# Mutating a minibinder against an Actinomycetes ASCH domain-containing protein

The target was an ASCH domain-containing protein from Actinomycetes.

Target sequence: MADRLLDYVLHGPKRATCGLPDPDAPVVLGGHWVVEDGSGRSRVVLRTTDVRSGRLDSVDDVFAWDEGEDDRTRDSWLREHRRYVARGLGLADDADVDHVEVVFERFTVVWPPEHAD

Starting binder sequence: MDYVIFTIPFGDGELEIQIELLPDGTVRITFRDPDGRVVETVHQRPPNSTLDRLAALTVPVRSPLGRRRRR

Predicted starting complex, target first:
């Protein structure tokens, strides 16, 4: 649920995320993102502090821990992100996507000040 | 040098965002609310199309799942 992931950023340990590259909206070091809740209302501004592209299966234990979702393990991270990547590419849920290039991003919270890092 | 100032709805109120491209390629972004709280960030980019994209884009919106693109 969208509000659950936002809650992990505001009140939990989530400081990393992974997504398919978008040439029209690249993830750049020092860039900023406004994150909306499920109703479309802006709730947090993030600043990108680290960016790496690589194969989906190149994720390591440290990144899975920093993403701060689920049980924070690499195995669980991969299981969930395989589905995410397959759907994003319009493939069957069981498609082999381990080789697909993704963007690994770390960030800090910059706004609102009460949640800022 | 050029800058953009705009306001978006944010939480139950508003957020003013100023994006300024400095001559040395530094991007300075200032976040301000009506209560007078301010946060300023800076970052340096190589002089290339990435800085132009940042200067032309305000602050991209990310979906509630954190993976959607600004549209």

Nothing was measured in a lab: every structure and every effect on binding was a computer prediction.

## Step 1: F31->A/T50->S

Binder F31, on strand 3, lay against target H32, V45, V110 and W111, while loop residue T50 made no steady contact. It seemed that F31->A/T50->S left predicted affinity far lower. The variant could not be placed reliably on the target and was dropped. Shrinking a phenyl ring to a methyl probably uncovered a nonpolar patch, though neither mutation was tested alone.

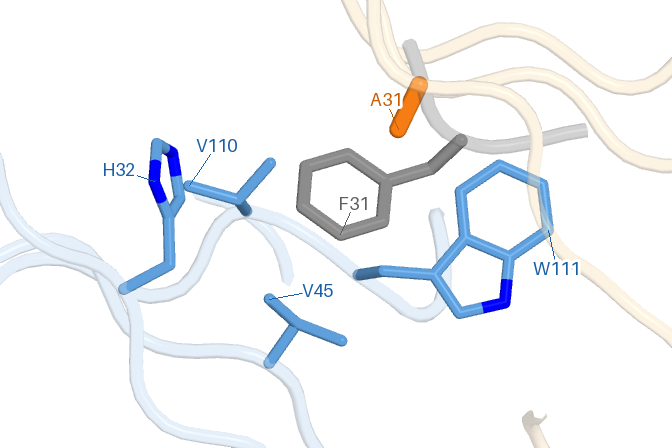
F31->A beside target H32, V45, V110 and W111, with the old side chain gray, the new one orange and target residues blue. In every panel, a dashed line is a polar contact in that particular model; the description keeps to bonds found in a majority of the models.

## Step 2: I29->Y/F31->Q/L54->M/L65->M

Binder I29 shared target H32 with F31, L65 touched target L5, and helical L54 had no regular partner. I'd call this set a heavy loser for predicted binding. No trustworthy complex emerged. Polar glutamine may have been a poor substitute for the F31 ring, or tyrosine too bulky beside it.

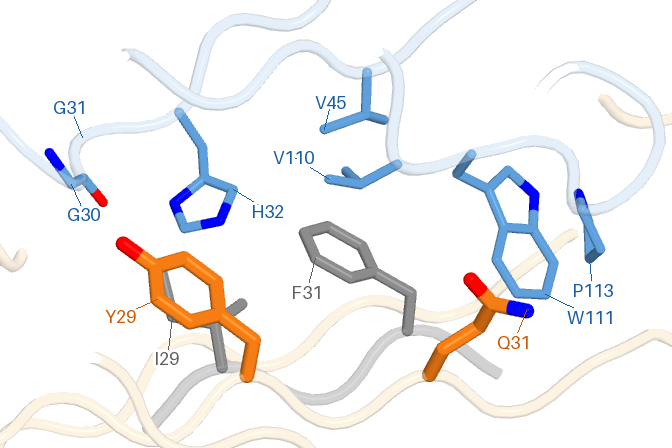
F31->Q and I29->Y, laid onto the earlier pose, near target H32, V45, V110 and W111.

## Step 3: F10->H/R37->V/V59->M

Binder loop residue F10 nestled among target S42, R43, V44, V45, W111 and P112. R37 touched target P113 and formed a salt bridge with E114, and V59 met target W33 and V34. Once these mutations were introduced, the binder became much weaker in the prediction. Its position was uncertain, but a smaller, more polar ring and the loss of a charge pair were both plausible costs.

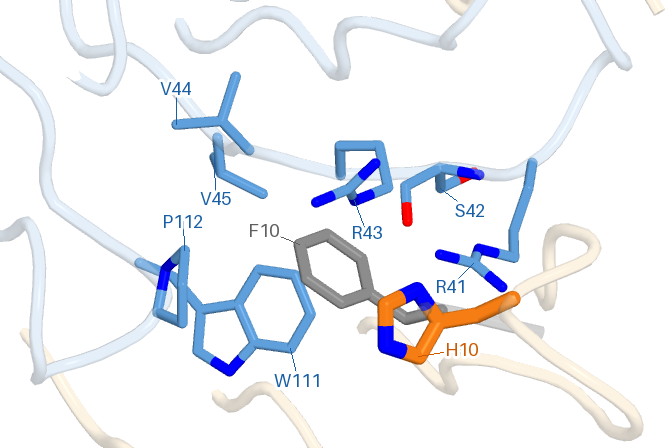
F10->H among target S42, R43, V44, V45, W111 and P112.

## Step 4: P60->Q/L65->R/R67->N

Binder P60, on strand 5, rested on target W33 and shared a backbone hydrogen bond with V34. In the tail, L65 touched target L5, and R67 grazed several target residues, including Y84. With these mutations engineered in, the target was predicted to find the binder a tighter partner, and all three entered the running best.

Q60 kept proline's contacts, reached target A25, and added hydrogen bonds to the backbones of target P26 and H32. R65 gained a salt bridge to target E69, while N67 only brushed target Y84. Binder L57 and T58 also gained contacts, though V59 loosened from target V34. Proline lacks a backbone NH, so replacing it may have extended the strand pairing.

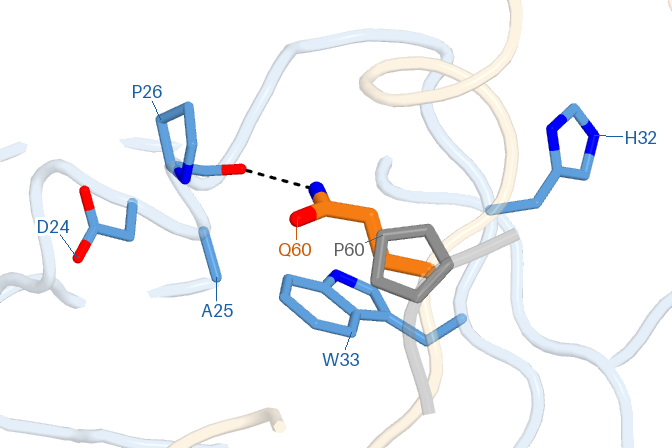
P60->Q with target D24, A25, P26, H32 and W33.

## Step 5: H43->L/P64->A

Binder H43, on strand 4, sat against target G30, and P64, just past strand 5, touched target A2, L5 and V35. The H43->L/P64->A change seemed to help predicted binding greatly, and both mutations were carried forward.

L43 still covered target G30, and A64 made a backbone hydrogen bond with target E36. Removing proline again supplied an NH, and leucine may have suited the flat surface at glycine. Either mutation, or both, could have produced the gain.

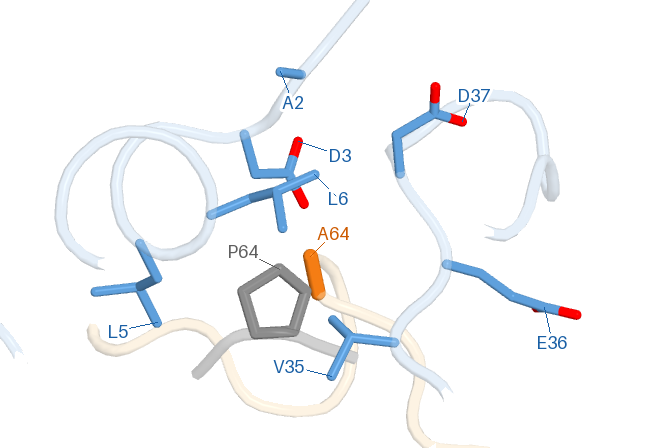
P64->A near target A2, L5, V35 and E36.

## Step 6: F10->H/V39->I/L43->F

Binder F10 filled its pocket, while on strand 4, V39 touched target W111 and L43 touched target G30. Next to the running best, this variant was predicted to bind far worse.

The binder shifted. H10 retained only target W111, I39 and F43 had no steady partners, and F31 left target H32 and V45. Histidine may have held the pocket poorly, or the larger strand residues may have forced the move.

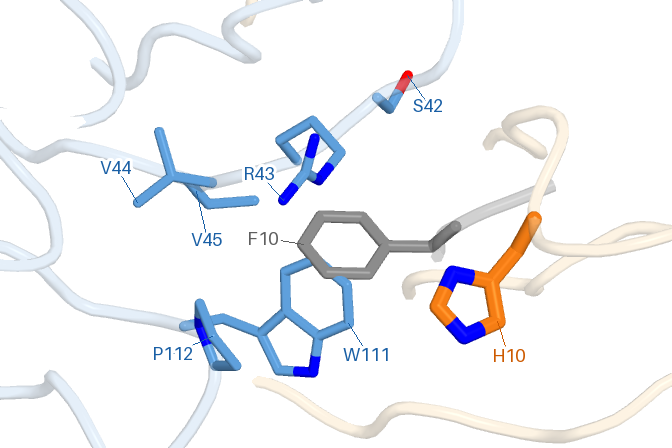
F10->H with target S42 through V45, W111 and P112.

## Step 7: T41->H/R65->I/R70->W

Binder T41, on strand 4, hydrogen-bonded to target H32 and leaned on R47. R65 now touched target G38, and R70 had no fixed partner. It seemed that these mutations left computed affinity much lower.

H41 touched both of threonine's partners without the hydrogen bond, and binder V42 lost its backbone bond to target R47. I65 only skimmed the target, whereas W70 reached target L5, K14 and T17. New tail contacts apparently could not repay the lost hydrogen bonds.

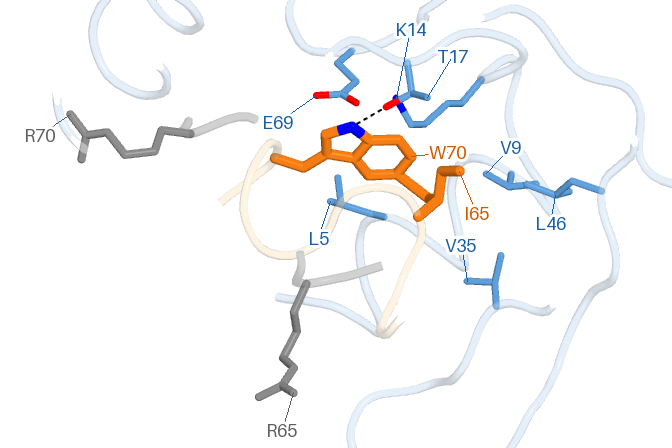
R70->W and R65->I near target L5, K14 and T17, with the old binder laid onto the new pose.

## Step 8: I29->L/V61->E/R69->S/R71->N

Binder I29 touched target H32, V61 on strand 5 touched target E36, and R69 met target H81 and Y84. R71 had no steady contact. I'd call this combination a loser for predicted binding, by a wide margin.

In a shifted pose, L29 kept target H32 and N71 found target M1, but E61 disengaged, S69 made only glancing contacts, and binder T58 and Q60 lost hydrogen bonds. Glutamate beside target E36 may have disturbed the strand through charge repulsion.

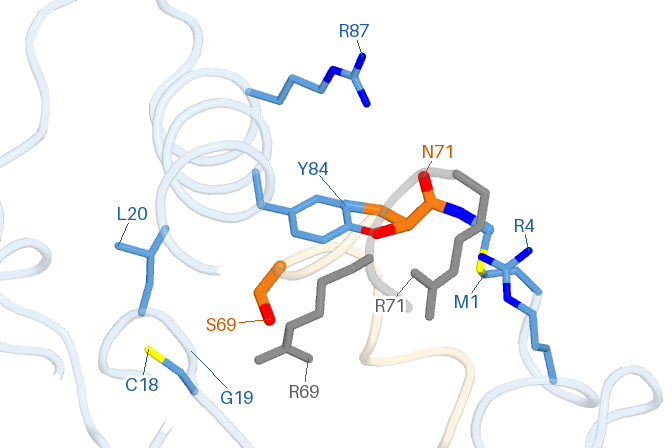
R69->S and R71->N near target M1, C18, G19 and Y84, with the old binder laid onto the new pose.

## Step 9: F10->Y/L15->F/P46->T/R65->L

Binder F10 and strand 2 residue L15 both contacted target W111. P46 grazed target V28, and R65 touched target G38. Once these mutations were introduced, modelled binding became far weaker. Without a dependable pose the cause stayed open, though an added hydroxyl and an added ring might have crowded target W111.

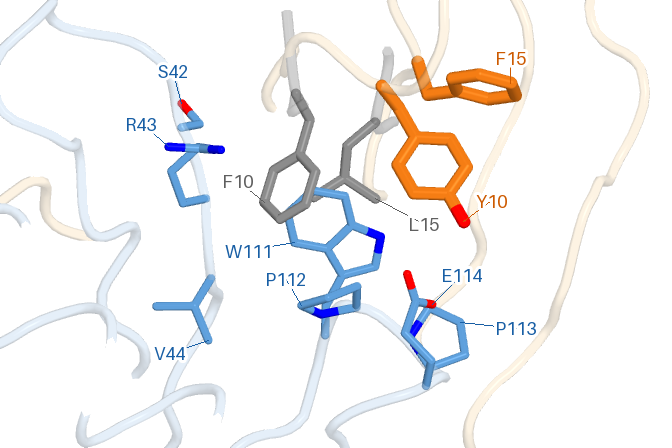
F10->Y and L15->F beside target S42, R43, V44, W111 and P112.

## Step 10: F10->W/L57->R/R65->L

Binder F10 occupied its pocket, helical L57 lay on target P26, and R65 met target G38. With these mutations built in, the target was expected to find the binder an essentially unchanged partner, so the running best stayed.

W10 kept every pocket contact except target P112, although binder G11 lost its backbone bond to target S42. R57 barely reached the target, and L65 made no steady contact. The pocket apparently tolerated another large, mostly nonpolar ring.

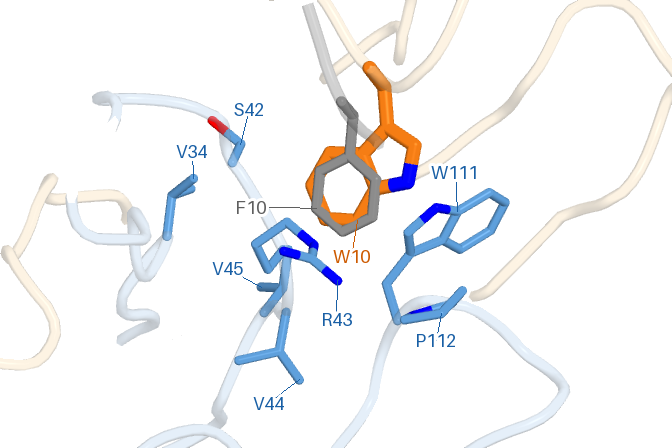
F10->W among target V34, S42 through V45, W111 and P112.

## Step 11: R32->W/D33->V/R37->Y/V59->S

Binder D33 and R37 pressed on target W111, which binder R32 only brushed. R37 also engaged target P113 and E114, and V59 skimmed target H32 and V34. The change seemed to hurt predicted binding badly, and no reliable arrangement was found. Tyrosine, like valine in step 3, could not form the salt bridge to target E114, which may have contributed.

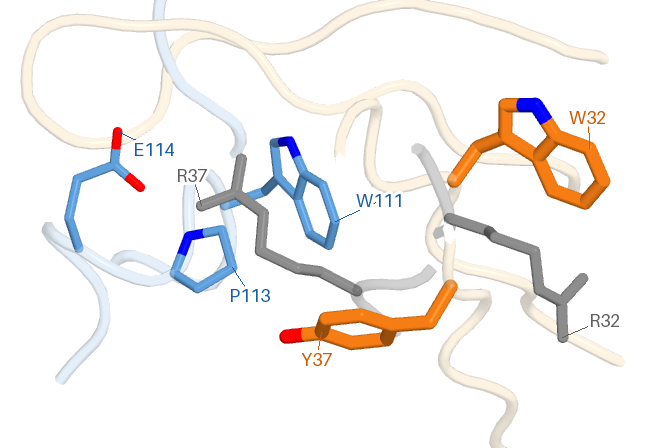
R37->Y and R32->W, laid onto the earlier pose, with target W111, P113 and E114.

## Step 12: D12->E/I29->V/S49->L/T58->V

Binder loop residue D12 barely reached target R41, and S49 had no steady partner. I29 touched target H32, to which binder T58 hydrogen-bonded through its backbone. Next to the running best, this variant was predicted to bind better, and it took over with all four mutations.

E12 formed a salt bridge with target R43, plausibly because glutamate reaches one carbon farther. V29 and V58 preserved the old contacts, L49 stayed unengaged, and binder L57 added target V28. No mutation's share was isolated.

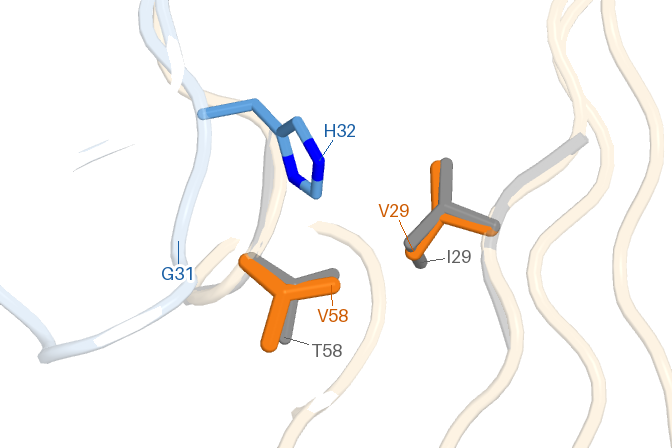
T58->V and I29->V beside target G31 and H32.

## Step 13: P9->E/L43->T/R62->Q/S63->T

Binder R62, on strand 5, lay on target W33, paired with the backbone of V34 and E36, and formed a salt bridge with E105. L43 covered target G30, while binder P9 and S63 made only light contacts. It seemed that these mutations left predicted affinity far lower. No credible pose remained. Losing arginine's charge was one likely cost, and shortening L43 another.

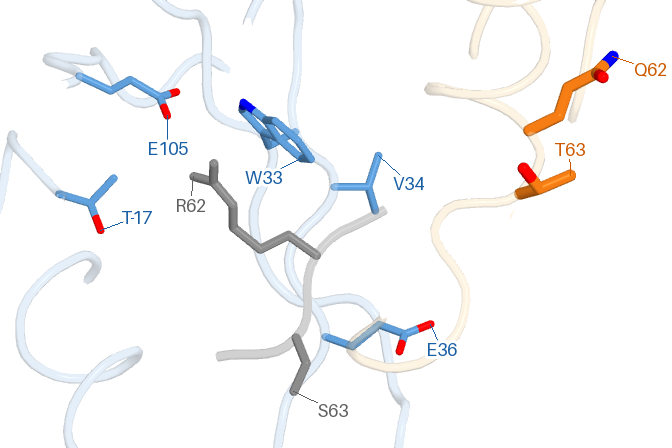
R62->Q and S63->T, laid onto the earlier pose, near target W33, V34, E36 and E105.

## Step 14: I8->K/V29->T/F31->H/D33->E

Binder I8, on strand 1, touched target V34. On strand 3, V29, F31 and D33 together covered target H32, V45 and W111. I'd call this set a severe loser for computed binding. The complex could not be modelled with confidence. Making three nonpolar side chains polar or charged probably made this face costly to bury away from water.

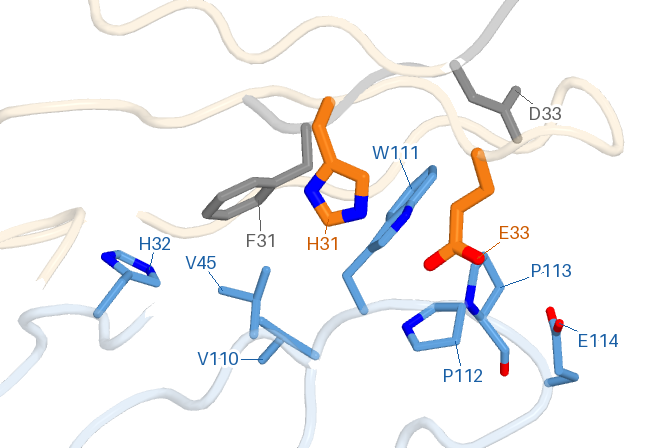
F31->H and D33->E, laid onto the earlier pose, with target H32, V45 and W111.

## Step 15: F10->M/L43->I/Q60->P

Binder F10 held its pocket, L43 met target G30, and Q60 hydrogen-bonded to target P26, H32 and V34. Once these mutations were introduced, the design became a much weaker binder in the prediction.

The pose moved. M10 missed target V45 and P112, I43 only grazed the surface, and P60 kept just the bond to target V34 and the contact with W33. Restoring proline probably undid the pairing gained in step 4, and flexible methionine may have filled the pocket less well.

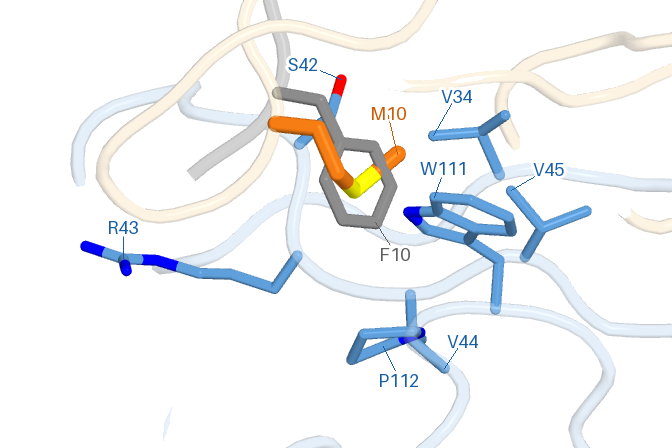
F10->M with target V34, S42 through V45, W111 and P112.

## Step 16: F31->Y/R37->K/L43->V/R70->Q

Binder F31 covered target H32, V45 and W111, R37 paired with target E114, L43 touched target G30, and R70 lacked a steady partner. With these mutations in place, the target was predicted to find the binder a far looser partner.

Y31 hydrogen-bonded to target H32 and R47 but left V45. K37 lost the salt bridge despite its charge, V43 left target G30, and Q70 stayed free. The binder shifted, and its I8 and G11 lost contacts. Satisfying tyrosine's hydroxyl may have pulled the sheet out of place.

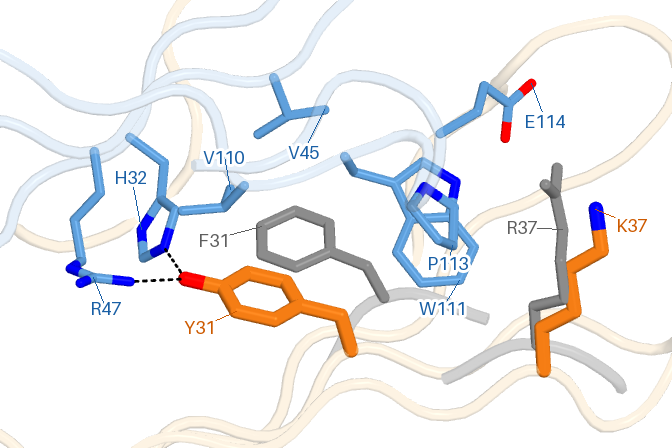
F31->Y and R37->K near target H32, V45, R47, W111 and E114.

## Step 17: E12->D/L15->Y

Binder E12 paired with target R43, and L15 rested on target W111. The E12->D/L15->Y change seemed to hurt predicted binding greatly, leaving no convincing pose. Earlier designs had docked with D12, so a bulky tyrosine at position 15 was the likelier cause, although the shorter acid may have contributed.

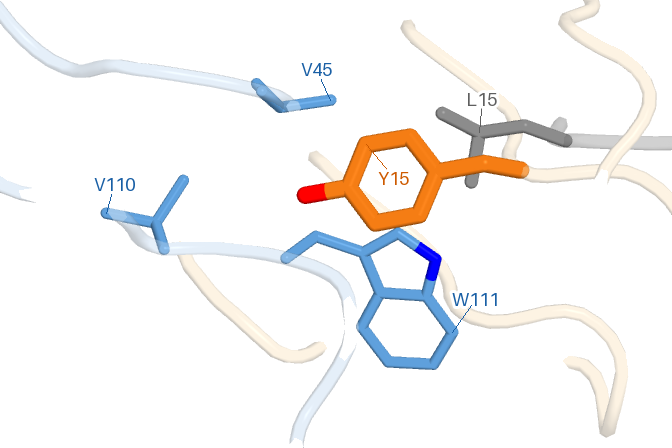
L15->Y beside target V45, V110 and W111.

## Step 18: L15->H/P46->L/R69->Q

Binder L15 touched target W111, P46 brushed target V28, and R69 now formed a salt bridge with target D22. Next to the running best, this variant was computed to bind far worse. Its contacts could not be assigned reliably. A polar ring at position 15 or the tail's lost charge could have been responsible.

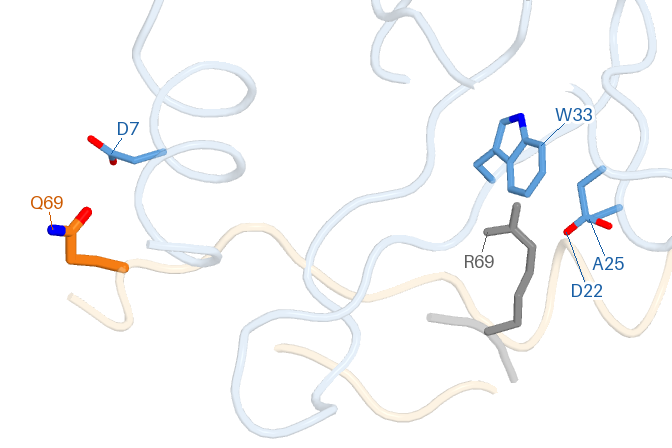
R69->Q, laid onto the earlier pose, near target D7, D22, A25 and W33.

## The final design and what the predictions favored

The best design overall came from step 12: MDYVIFTIPFGEGELEIQIELLPDGTVRVTFRDPDGRVVETVLQRPPNLTLDRLAALVVQVRSARGNRRRR

It carried D12->E/I29->V/H43->L/S49->L/T58->V/P60->Q/P64->A/L65->R/R67->N and was predicted to bind far better than the start, with a confidently modelled interface.

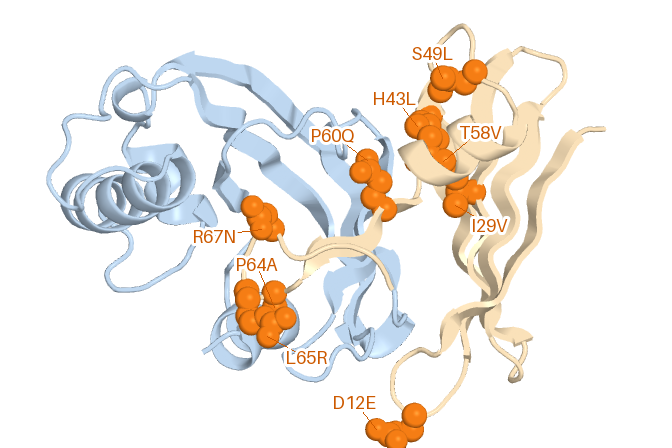
The whole final complex, with the target pale blue, the binder pale orange and side chains that differ from the start as orange spheres.

Because mutations always came in groups, preferences at single positions remained inferences. The predictions favored a nonpolar binder face around target V45 and W111: phenylalanine or possibly tryptophan at 10, leucine at 15 and phenylalanine at 31, supported by aliphatic residues at 8, 29 and 39. Leucine at binder position 43 suited target G30.

They also favored backbone pairing of binder residues 58 to 64 with target H32, V34 and E36, with glutamine at 60 and alanine at 64. Around this core, binder T41 hydrogen-bonded to target H32, and binder E12, R37, R62 and R69 met opposite charges on target R43, E114, E105 and D22, respectively.

In the binder, the predictions argued against proline at 60 or 64, small or polar replacements at 10 and 31, rings at 15, an acid at 61, and giving up central hydrogen bonds for extra contacts in the tail.